The target was a GIY-YIG nuclease family protein from Idiomarina sp. 29L.

Target sequence: MSWFVYILKCSDNTYYTGVTKDLKRRVEEHNGDDKKAAKYTKSRRPVCLFWSEPHESRSSACQREAAIKRMRRTEKVELASGV

Starting minibinder sequence: MRELGKRKVEIAEKMIEFLKKRVPEIYEPEFDKALELAKEYVKRGVSPLDERFIDAADVVMNRYKFPEEIEENPEYVKLEEEFAKVNKEILKRQ

The predicted pose of the binder on its target:
């Protein structure tokens, strides 16, 4: 069962990073579920999936999430652009 | 548009000062370096829509997932909401 690290692009032109087992459900939650959405993304709706990466475990995904949060904005954009 | 960029940098400065006082363990010297660069962009008239401006001004909001007690702190929440409002106003002027 896969875990995903993901980046959302928010309507205020900022980025949000998270971890989930179900990308589609989680994006829908951020956009429409006031209880399950992060406070950050509720204030910045709509949000859209910008990038994601599968991981074999929650631990691996969480380590990657932490690393991505330390990236500069331009590095996140480069990550999502793929070459 | 210059005034919105100046306001955004003022909010970013307050966020960094909040971190220094309340969460010094996550403060990094890079935050002040980015803030100074953002101030220089305001002085030179660089648009707050420019990616270089955004990269410098958003260093706090972009970089770190804060503990829940900080993310719910009323002082920080007020700053975060003001930051989002200014960003939305900048985008309207696009």

All structures and binding effects were predicted from modelled interfaces, not measured.

## Variant 1: L91K

The mutation L91K, in helix 5 of the binder, decreased predicted affinity. L91 had rested against target D12 and N13, and with lysine the model could not place the binder reliably. A positive charge beside an aspartate might seem attractive, but this spot may suit leucine's compact, nonpolar shape better. The starting sequence remained the working design.

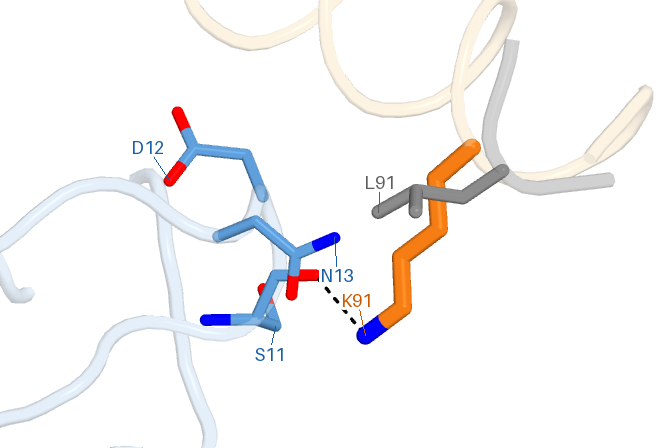
L91K beside target S11, D12 and N13, with the old side chain in gray, the new one in orange and target residues in blue. Only one of the repeated predictions is pictured each time, with dashes for its possible hydrogen bonds; a bond that most other predictions lack is treated as absent in the text.

## Variant 2: D55E

With D55E in helix 3, predicted affinity increased. The aspartate had formed a salt bridge with target R72; glutamate kept it and also packed against that arginine. Since the charge was unchanged, the gain may reflect a more comfortable fit for the longer, more flexible acid. D55E entered the working design.

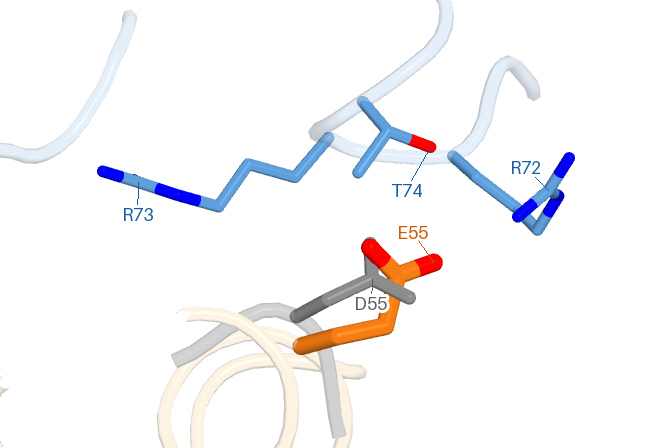
D55E with target R72, R73 and T74.

## Variant 3: R63F/E71N

R63F/E71N, which changed a loop and helix 4, made the binder much less likely to bind, by the model. In the working design, R63 only grazed target K69, R70 and R72, as E71 did target K39. The variant had no dependable binding mode. Such light contacts did not explain so large a loss, and neither mutation could be blamed alone. Both were dropped.

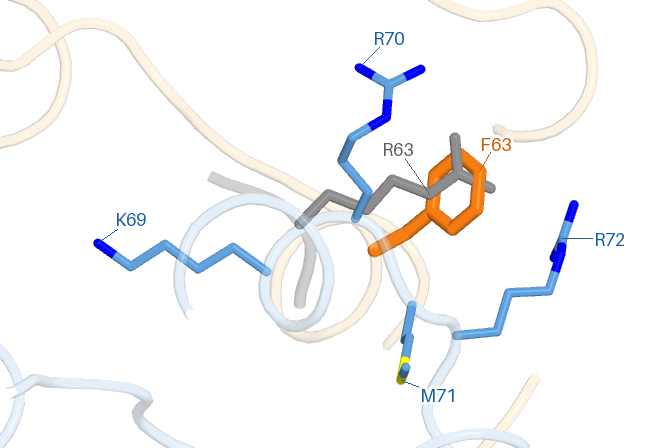
R63F near target K69, R70, M71 and R72.

## Variant 4: I54Y/M61F

The pair I54Y/M61F left predicted affinity about the same. In helix 3, Y54 preserved the isoleucine's packing against target R73, added packing against N13 and hydrogen-bonded to the D12 backbone. In the loop, F61 only brushed target Y40, where methionine had packed.

Elsewhere, binder E80 gained a hydrogen bond to target S43, while binder N87 lost its bond to the target D12 backbone. Gains and losses may have cancelled, and the pair was not kept.

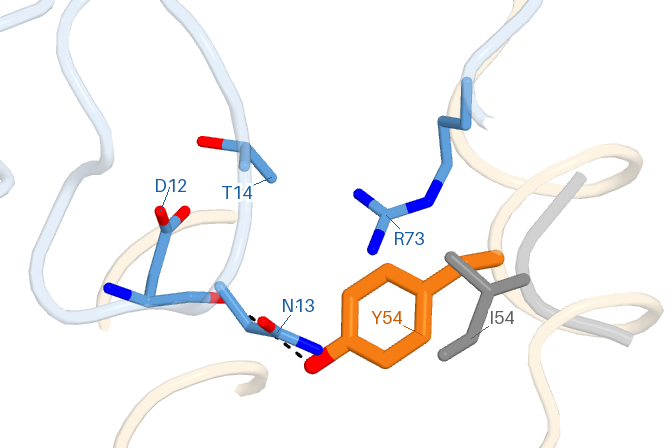
I54Y among target D12, N13, T14 and R73.

## Variant 5: E51K

E51K reversed a charge in helix 3, and predicted affinity decreased sharply. E51 had made a salt bridge with target R73, whereas the lysine variant yielded no trustworthy complex. The likely cause was that an attraction had become a repulsion next to the target's adjacent arginines, R72 and R73. The working design kept E51.

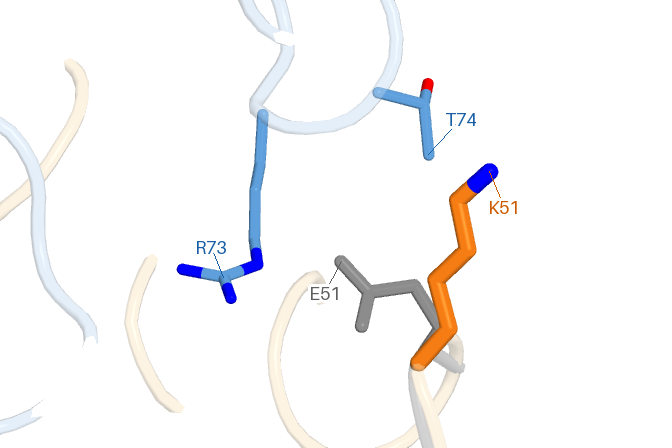
E51K laid onto the earlier design's pose, with target R73 and T74.

## Variant 6: E55Y

Carrying E55Y in helix 3, the binder was far less likely to bind, by the model. Glutamate had both packed against target R72 and paired with its charge; with tyrosine, the binder's placement became uncertain. Aromatic rings can stack on arginine, but this one may have been too bulky or rigid for the site. E55 stayed.

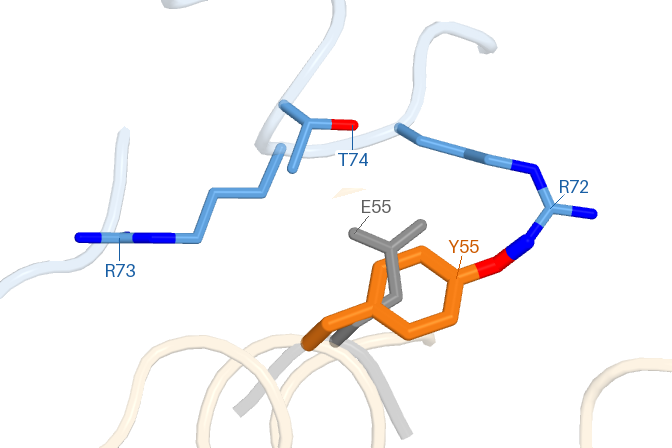
E55Y beside target R72, R73 and T74.

## Variant 7: M61I/K88E

M61I/K88E brought a large decrease in predicted affinity. Loop residue M61 had lain against target Y40, while K88 in helix 5 had packed against target D12 and hydrogen-bonded to the S43 backbone. No convincing arrangement emerged for the variant. An acid next to D12 could have been repelled, or branched isoleucine could have fitted poorly at Y40, but the effects were not separated. Neither mutation was retained.

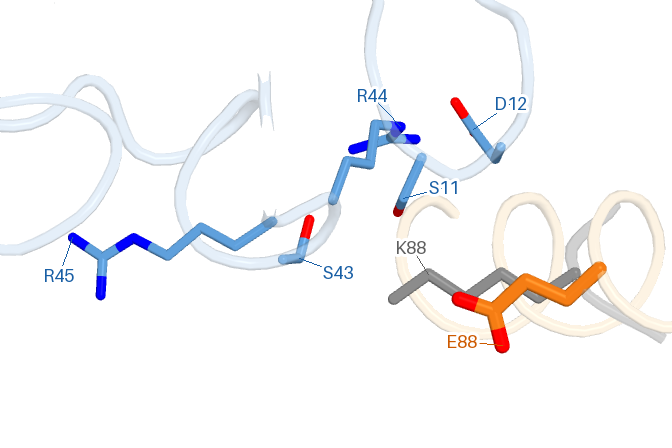
K88E with target S11, D12, S43, R44 and R45.

## Variant 8: M61L

After the loop mutation M61L, predicted affinity was essentially unchanged. Methionine's packing against target Y40 gave way to glancing contacts with T14, Y40 and R44. Neighbouring binder N62 also lost its packing against target R73 and hydrogen bonds to the M71 backbone and to K76. These contacts seemed dispensable in this setting, but leucine offered no advantage and M61 stayed.

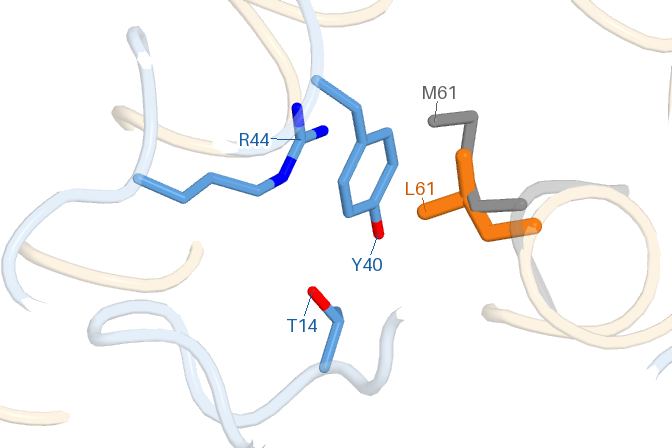
M61L near target T14, Y40 and R44.

## Variant 9: N62K/L91K

N62K/L91K put lysines in the loop and helix 5, and the model judged binding much less likely. N62 had hydrogen-bonded to target K76 and the M71 backbone and packed against R73; L91 had leaned on target D12 and N13. The variant could not be positioned with confidence.

The loss exceeded that of L91K alone, suggesting that N62K added harm, perhaps through repulsion from target R73 and K76. That comparison was imperfect, since the single mutation predated D55E. Both lysines were discarded.

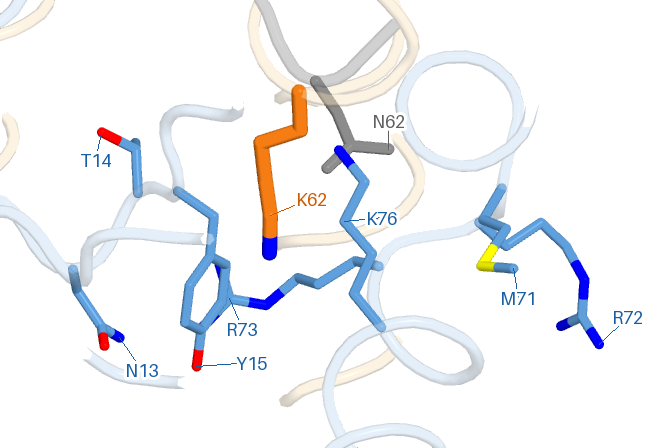
N62K laid onto the earlier design's pose, with target residues including M71, R72, R73 and K76.

## Variant 10: N62S

With N62S in the loop, the binder was about as likely to bind as before, by the model. Serine kept the hydrogen bond from the binder backbone to target K76, but lost the asparagine's other contacts with M71, R73 and K76. Binder N87 also lost its hydrogen bond to the target D12 backbone. A small, neutral polar residue apparently sufficed in this pose. The working design retained N62.

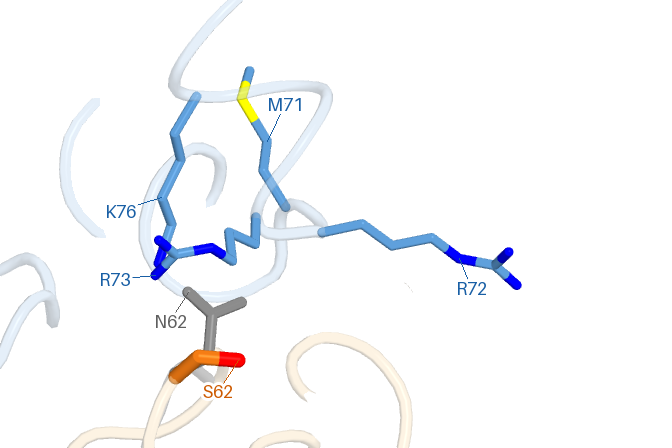
N62S with target M71, R72, R73 and K76.

## Variant 11: L91F

L91F placed an aromatic ring in helix 5 and decreased predicted affinity. Leucine had fitted against target D12 and N13, but the phenylalanine complex was too uncertain to assign contacts. Together with L91K, this suggested that size and shape mattered here and that hydrophobicity alone was not enough. L91 stayed.

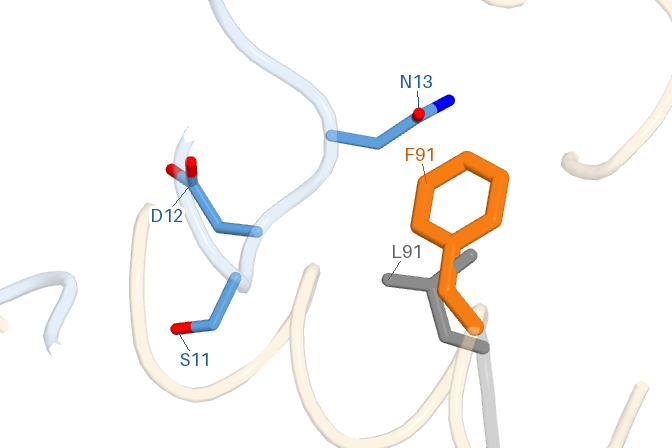
L91F beside target S11, D12 and N13.

## Variant 12: E55S

E55S, in helix 3, made little difference to predicted affinity. The salt bridge and packing with target R72 disappeared, and serine only skimmed R73 and T74. The salt bridge therefore seemed optional, which pointed to bulk rather than lost charge as tyrosine's problem. The contacts did not explain why serine matched glutamate when aspartate had not. E55 was kept.

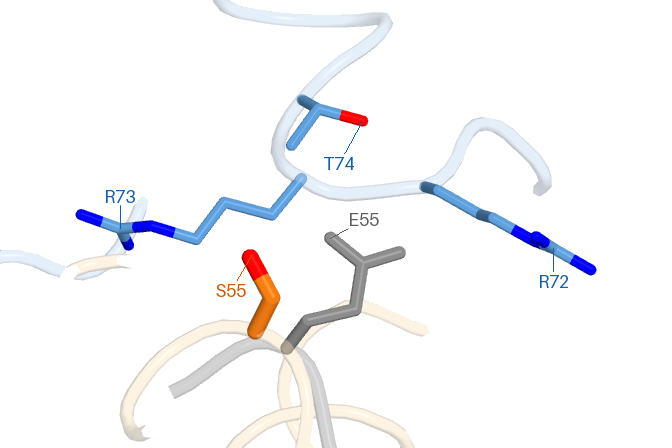
E55S near target R72, R73 and T74.

## Variant 13: E80S

E80S shortened a side chain in helix 5, and predicted affinity increased. Glutamate had packed against target Y40 and R44 and formed a salt bridge with R44. Serine gave these up, kept the hydrogen bond from its backbone to R44, and added a side-chain hydrogen bond to the same arginine. A short hydroxyl side chain may have held R44 with less crowding or a lower cost of shedding water. E80S joined the working design.

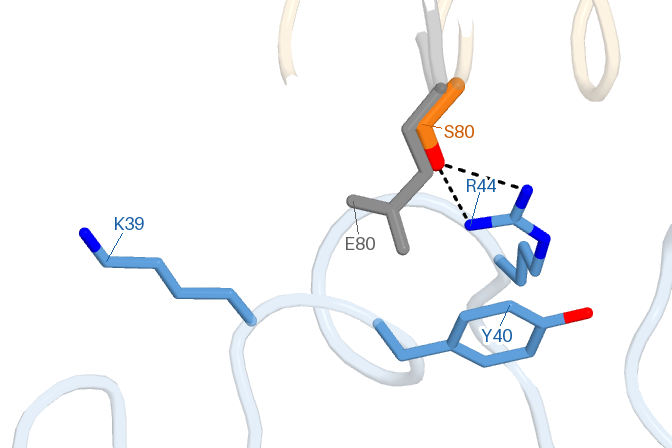
E80S with target K39, Y40 and R44.

## Variant 14: F66L/K88H

The F66L/K88H variant was more likely to bind, by the model. Loop position 66 had no persistent target contact before or after. In helix 5, H88 still packed against target D12, but traded lysine's hydrogen bond to the S43 backbone for packing and a hydrogen bond with S11.

The loop's contacts shifted too. Binder N62 now packed against target Y16 and Y40 and bonded to the T17 backbone, giving up R73 packing and a hydrogen bond to K76, while binder K65 came off target K69. Either the histidine's fit or the loop shift could have helped, so neither mutation earned sole credit. Both were carried forward.

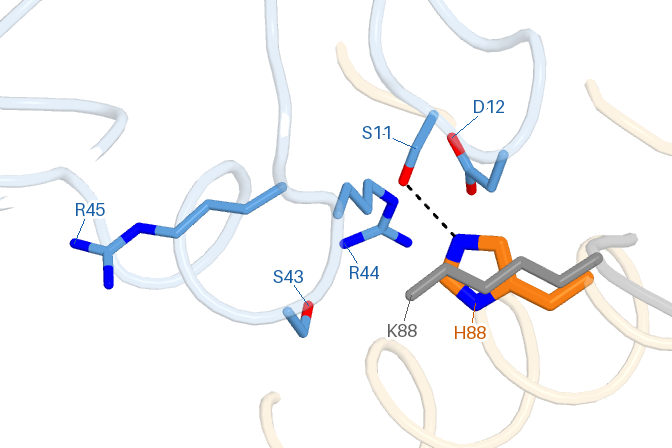
K88H among target S11, D12, S43, R44 and R45.

## Variant 15: A84L

With A84L in helix 5, predicted affinity decreased steeply. Alanine had nestled against target D12 and R44, and the model found no reliable fit once leucine replaced it. The helix probably approached the target too closely here to accommodate a much larger side chain. A84 was retained.

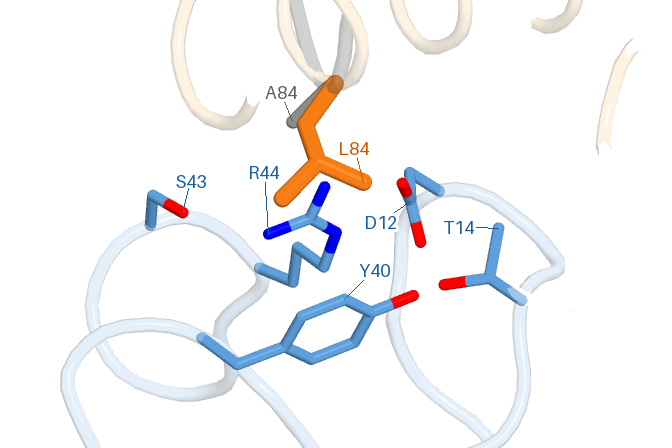
A84L laid onto the earlier design's pose, with target D12, T14, Y40, S43 and R44.

## Variant 16: N62T

The loop mutation N62T made binding less likely, by the model. Asparagine had packed against target Y16 and Y40 and hydrogen-bonded to K69 and the T17 backbone; threonine made only faint contact with K69. Binder R63 lost its packing against target R70, although binder K65 gained a salt bridge with target E65.

Threonine's branching close to the backbone may have suited the loop poorly. Serine had been tolerated, but before N62 changed partners, so the asparagine may also have grown more important. N62 stayed.

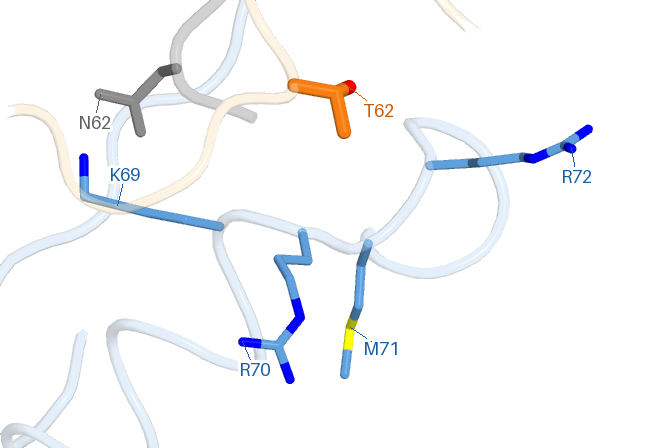
N62T with the old binder laid onto the new pose, near target K69, R70, M71 and R72.

## Variant 17: A12L

A12L, in helix 1 of the binder, increased predicted affinity. Neither alanine nor leucine made lasting contact with the target. The new contacts arose in helix 3, where the binder E55 backbone hydrogen-bonded to target R72 and binder D58 formed a salt bridge with target R73. Leucine may have altered the binder's internal packing and so adjusted that helix, though the contacts did not establish this. A12L was adopted.

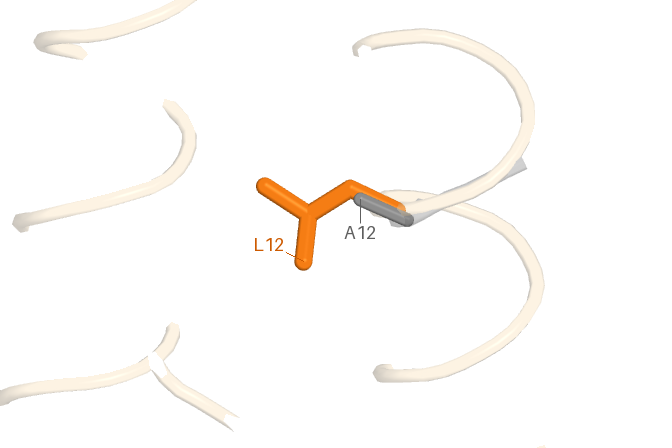
A12L in the binder, with no target residue close enough to be drawn.

## The final design

The best design combined A12L/D55E/F66L/E80S/K88H. Its predicted affinity was far higher than that of the starting sequence, and its interface was modelled with confidence.

Final sequence: MRELGKRKVEILEKMIEFLKKRVPEIYEPEFDKALELAKEYVKRGVSPLDERFIEAADVVMNRYKLPEEIEENPEYVKLSEEFAKVNHEILKRQ

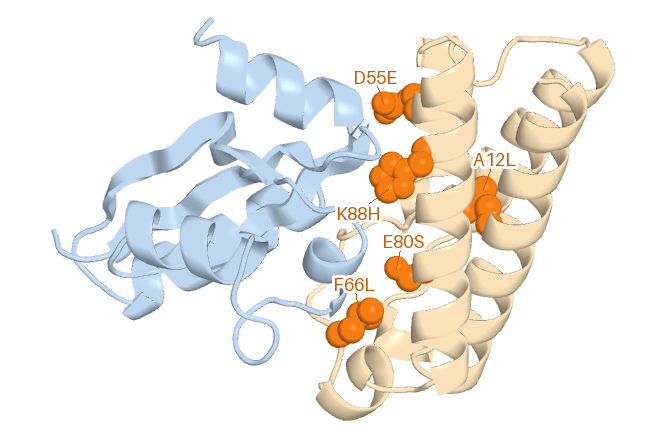
The whole final complex, with the target in pale blue, the binder in pale orange and side chains that differ from the start as orange spheres.

## What the predictions favored

At target R72 and R73, the predictions favored an acidic binder surface. Binder E30 and E55 paired with R72, and E51 and D58 with R73, while nonpolar V59 and I54 packed against the respective arginines. Position 55 did as well with serine as with glutamate, so not every salt bridge appeared necessary.

Along target S11, D12 and R44, the model preferred modest side chains on binder helix 5: serine at 80, alanine at 84 and leucine at 91, with N87 hydrogen-bonding to target D12. Histidine at 88 was favored in combination with F66L.

In the binder loop, M61 against target Y40 was never bettered, though leucine was tolerated. Position 62 was best left as a neutral, hydrogen-bonding asparagine, reaching target Y16, T17, Y40 and K69. Away from the interface, leucine at binder position 12 also increased predicted affinity.

The predictions argued against positive charge at binder position 51, bulky residues at 55 and 84, lysine or phenylalanine at 91, and threonine or probably lysine at 62. R63F/E71N and M61I/K88E were strongly disfavored as pairs, with the share of each mutation unresolved.